Student: NADH-quinone oxidoreductase subunit C from Bacteroidota presents a site that mixes greasy side chains with charges and exposed backbone. How can a 71-residue minibinder cover the former while satisfying the latter?

Target: MDNEALKQQITSWEPAAELVEEGSQFLNVIVTPDQLSALAEKLRNEEAMDFDYMFCLTCVDYPEHFMMVYHLRSMKHKHEMVLKARIDDKENPTVDTLCNIWRTAEYHEREVYDLFGIKFNNHPDLRRILLDEDWKGYPLRKDYVDPVNMISY

Starting binder: SDEALRIIRYLARDILMGTDEVIEQLYEEFVNLAQQFLENYKDASPEDKKEAKELYDKVVERYEKYLEENQ

Tutor: It starts with two helices and their connecting loop against the site. All structures and binding outcomes here are predicted, not measured.

Student: Does the binder substitution pair M17→Y + E29→Y damage binding?

Tutor: It does; predicted binding suffers greatly. M17 in helix 1 originally rests against target F55 and C56, and E29 in helix 2 against target L140. The variant cannot be placed reliably, so neither substitution can be singled out.

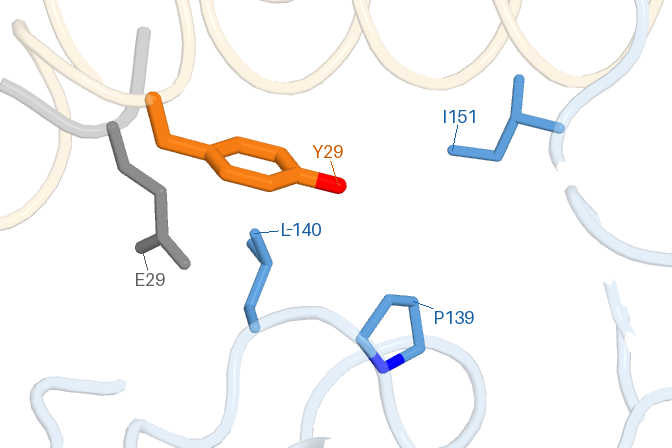
E29→Y with target P139, L140 and I151, showing the old side chain gray, the new orange and the target blue. Dashes in these pictures mark polar contacts in a single prediction; the text follows the consensus of the predictions, so the two can differ.

Student: Does R6→L improve or worsen binding?

Tutor: It worsens predicted binding sharply. R6 in helix 1 lies against target L130 and hydrogen-bonds to its backbone. Leucine's side chain cannot donate that bond, which may explain why no convincing complex emerges.

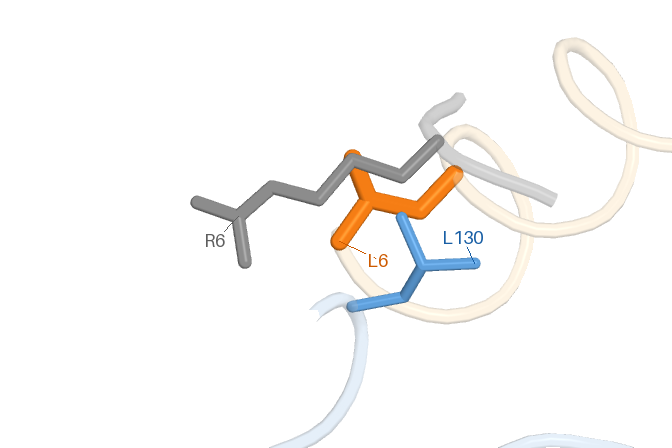
R6→L beside target L130.

Student: After A4→Y, how well does it bind?

Tutor: About as well as before, by prediction. A4 in helix 1 has no steady partner, whereas tyrosine reaches target W135, M150 and I151 and hydrogen-bonds to D146. Why this brings no gain is unclear. The starting design remains the incumbent.

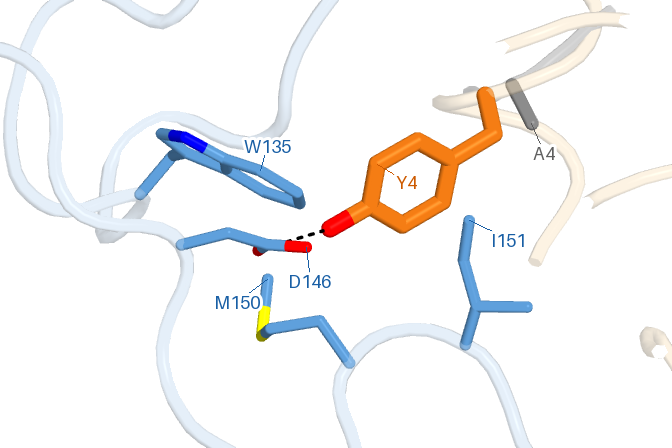
A4→Y with target W135, D146, M150 and I151.

Student: Hypothetically, would V22→A + Y41→E make binding worse or better?

Tutor: Much worse in the prediction, with no dependable placement. V22 in helix 2 touches target T58, while loop residue Y41 has no steady contact. Either lost packing or the added charge could be responsible.

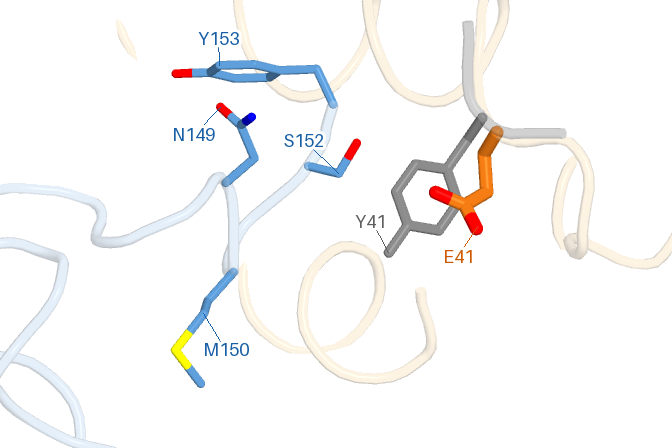
Y41→E with target N149, M150, S152 and Y153.

Student: Is R13→I expected to keep, gain or lose binding?

Tutor: It is expected to lose a great deal. R13 in helix 1 forms a salt bridge with target E111. Isoleucine cannot pair with that carboxylate, a plausible reason the variant finds no clear docking position.

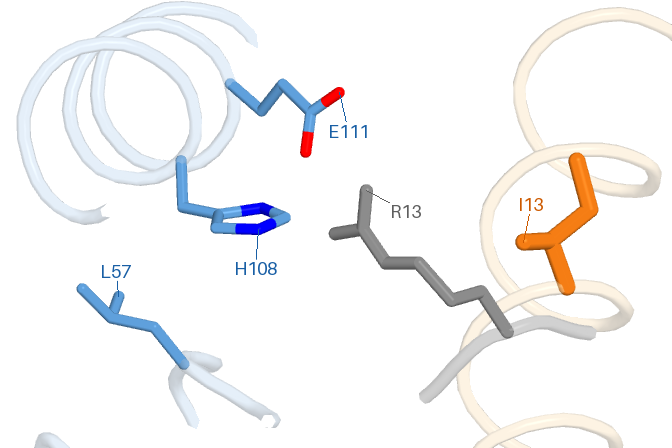
R13→I with target L57, H108 and E111.

Student: Is R13→K + L33→A an improvement over the incumbent?

Tutor: No, a predicted step backward. Lysine retains the bridge to target E111. In helix 2, L33 grazes target M150, while alanine grazes Y153. Binder Y41 gains target S152, but binder I7 loses target L115. Preserving the charge is evidently insufficient for this pair.

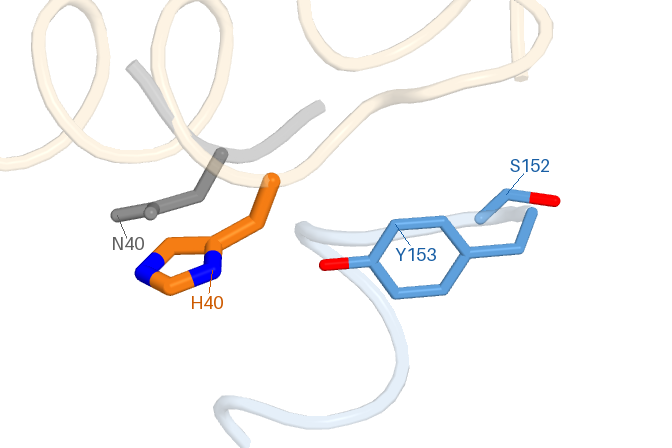
N40→H with target S152 and Y153.

Student: Does M17→Y + T19→S damage binding?

Tutor: Two variants need putting in sequence first: N40→H comes just before R13→K + L33→A, and is predicted to be on par with the incumbent. N40 in helix 2 touches target Y153; histidine keeps that contact and adds a hydrogen bond through its own backbone. Binder Y41 also meets target Y153 and bonds to the backbone of S152, without evident benefit. Neither variant is carried forward.

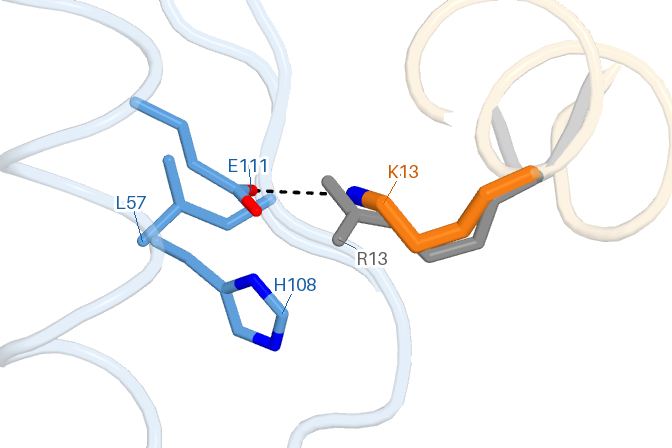
R13→K with target L57, H108 and E111.

Student: And M17→Y + T19→S?

Tutor: Predicted binding suffers. Binder position 17 loses target F55 and C56, and loop position 19 loses its packing and backbone hydrogen bond with target H71. The binder sits differently. Both variants containing Y17 fare badly, suggesting a poor fit for the ring, though neither isolates it.

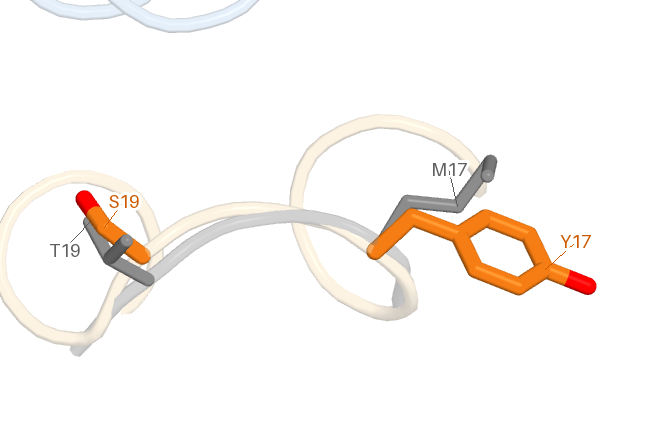
T19→S and M17→Y, with the old binder laid onto the new pose.

Student: Does A4→Y + E29→Y improve or worsen binding?

Tutor: It improves predicted binding greatly and becomes the incumbent. Y4 nestles among target W135, V148, M150 and I151 and bonds to D146. Y29 keeps target L140, adds I151 and Y153, and bonds to the backbone of P139. Binder L33 gains target I151, and binder Q36 and F37 gain target M150. Since Y4 alone is neutral, Y29 appears decisive, though it may need Y4's help.

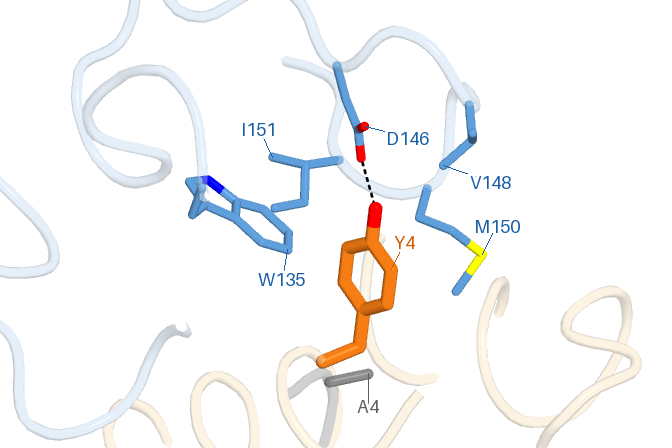
A4→Y with target W135, D146, V148, M150 and I151.

Student: Would Y29→F + Y41→I make binding worse or better?

Tutor: Far worse, as modelled. Phenylalanine keeps the ring's packing but loses the bond to target P139, while I41, like the incumbent's Y41, touches target M150. Binder Y10, T19 and L33 also lose contacts. The missing hydroxyl at 29 is a plausible cause, but I41 may contribute.

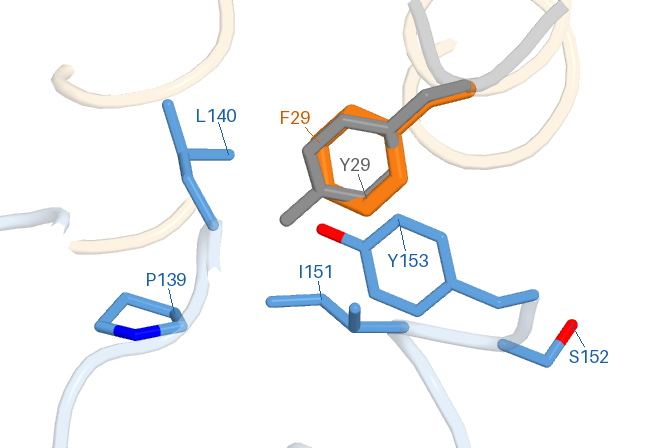
Y29→F with target P139, L140, I151, S152 and Y153.

Student: Should R6→K + Y41→M keep, gain or lose binding?

Tutor: It is expected to lose binding. Lysine preserves the backbone bond to target L130, and methionine still meets target M150. Elsewhere, binder I7 and F37 lose target L115 and M150 respectively, and binder T19 loses its bond to target H71. Similar local chemistry may still shift the wider fit.

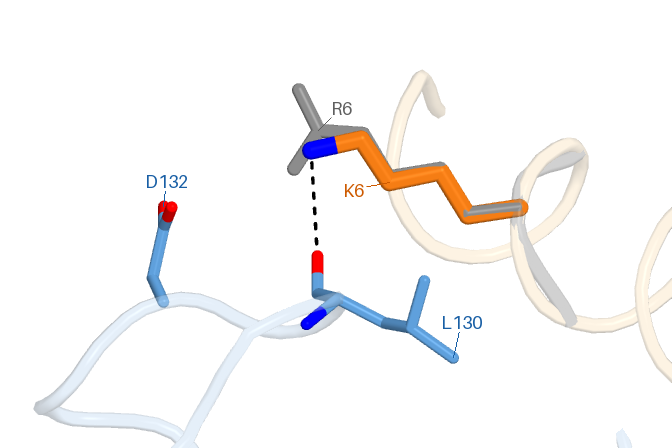
R6→K with target L130 and D132.

Student: Is R6→Q + L11→D an improvement over the incumbent?

Tutor: No, a large predicted step backward, with no trustworthy arrangement. Glutamine shortens and neutralizes the side chain that reaches target L130, while aspartate puts a charge where L11 in helix 1 covers target L140. Burying that charge is probably costly, although either substitution could hurt.

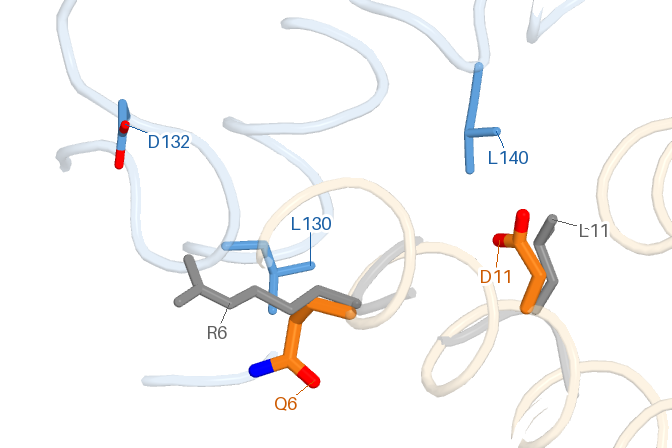
R6→Q and L11→D laid onto the earlier design's pose, with target L130, D132 and L140.

Student: Does Y10→K + Y29→W damage binding?

Tutor: It does; computed binding suffers badly. Y10 in helix 1 lies among target E111, L115, F116, L130 and L140 and bonds to T58. Lysine gains a salt bridge to target E111 and a bond to L57's backbone, but gives up T58, F116 and L140. W29 only brushes target P139, L140 and R141. The new polar contacts apparently cannot repay the losses at both positions.

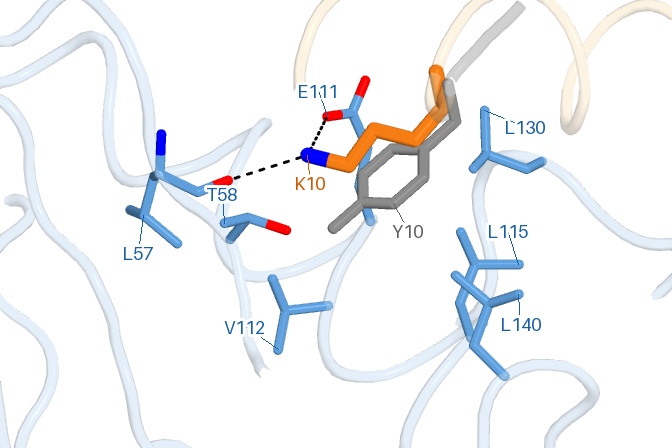
Y10→K with target L57, T58, E111, L115, L130 and L140.

Student: Does Y10→F + L26→Q improve or worsen binding?

Tutor: It improves predicted binding, and both substitutions carry forward. F10 keeps the ring's packing without the bond to target T58. In helix 2, L26 hardly reaches that threonine, whereas glutamine bonds to the backbone of target C59. The hydroxyl at 10 seems dispensable here, but the credit cannot be divided.

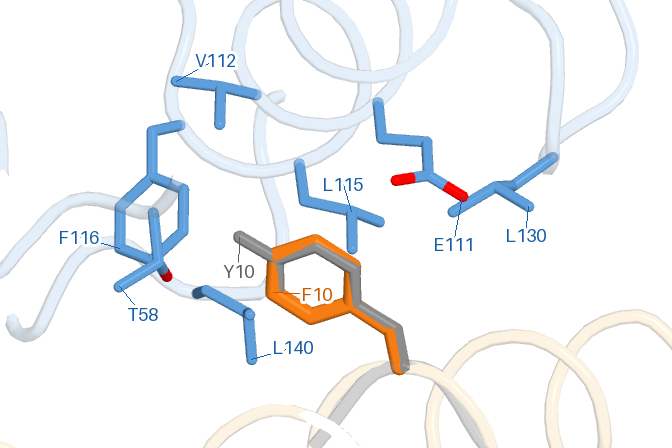
Y10→F with target T58, E111, L115, F116, L130 and L140.

Student: After E3→Q + Q26→R, how well does it bind?

Tutor: Predicted binding is about the same, so the incumbent stays. Q3 in helix 1 keeps glutamate's contacts with target L131, D132 and W135 while removing a like charge near D132. R26 retains the bond to target C59, adds one to T58 and touches F116. These contacts do not explain the lack of gain.

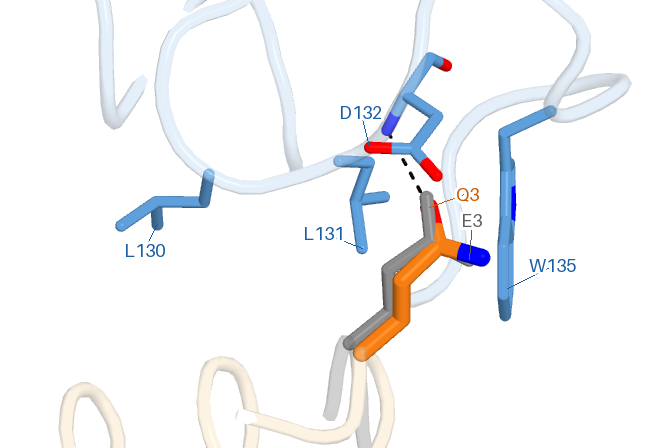
E3→Q with target L130, L131, D132 and W135.

Student: Hypothetically, would E28→P make binding worse or better?

Tutor: Better, by prediction, making it the incumbent. E28 has no steady partner, whereas proline meets target Y153. Binder Y29 gains a bond to target L140's backbone, and binder I7 and V22 regain target L115 and T58, although binder Y4 and T19 shed some packing. Proline usually disrupts helices; here it may adjust helix 2 favorably.

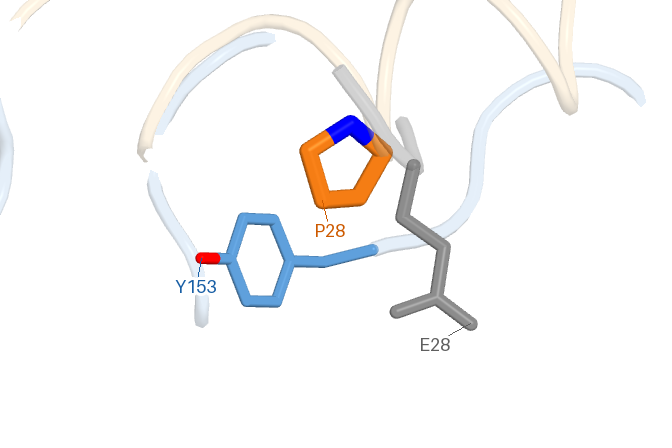
E28→P beside target Y153.

Student: Which design is best overall?

Tutor: The one carrying A4→Y + Y10→F + L26→Q + E28→P + E29→Y. Its interface is confidently modelled, and it is predicted to bind far better than the start.

Final binder: SDEYLRIIRFLARDILMGTDEVIEQQYPYFVNLAQQFLENYKDASPEDKKEAKELYDKVVERYEKYLEENQ

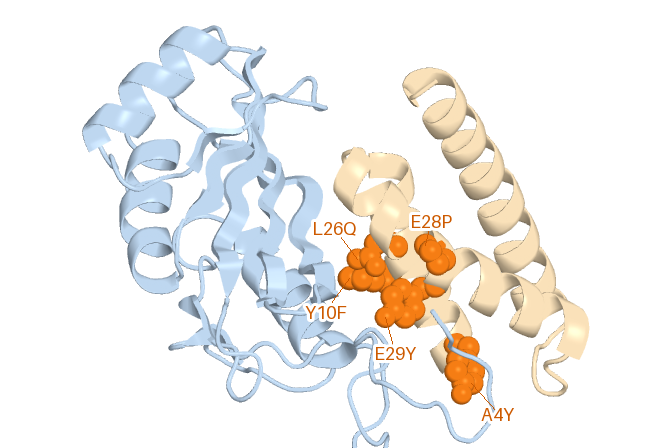
The final complex, with the target pale blue, the binder pale orange and side chains differing from the start as orange spheres.

Student: What does this target want from a binder?

Tutor: The predictions favor a hydrophobic center on helix 1, with I7, an aromatic ring at 10 and L11 covering the patch around target L115, F116 and L140. Binder arginines at 6 and 13 flank it, addressing target L130's backbone and E111. Binder tyrosines at 4 and 29 together engage the target's C-terminal loop, helped by proline at 28, while a hydrogen-bond donor at 26 suits target C59's backbone.

They also favor retaining binder M17, T19, V22 and Y41, and avoiding charge at 10 or 11 and other rings at 29, though that evidence comes from paired substitutions. The clearest thing to avoid is trading either flanking arginine for an aliphatic side chain.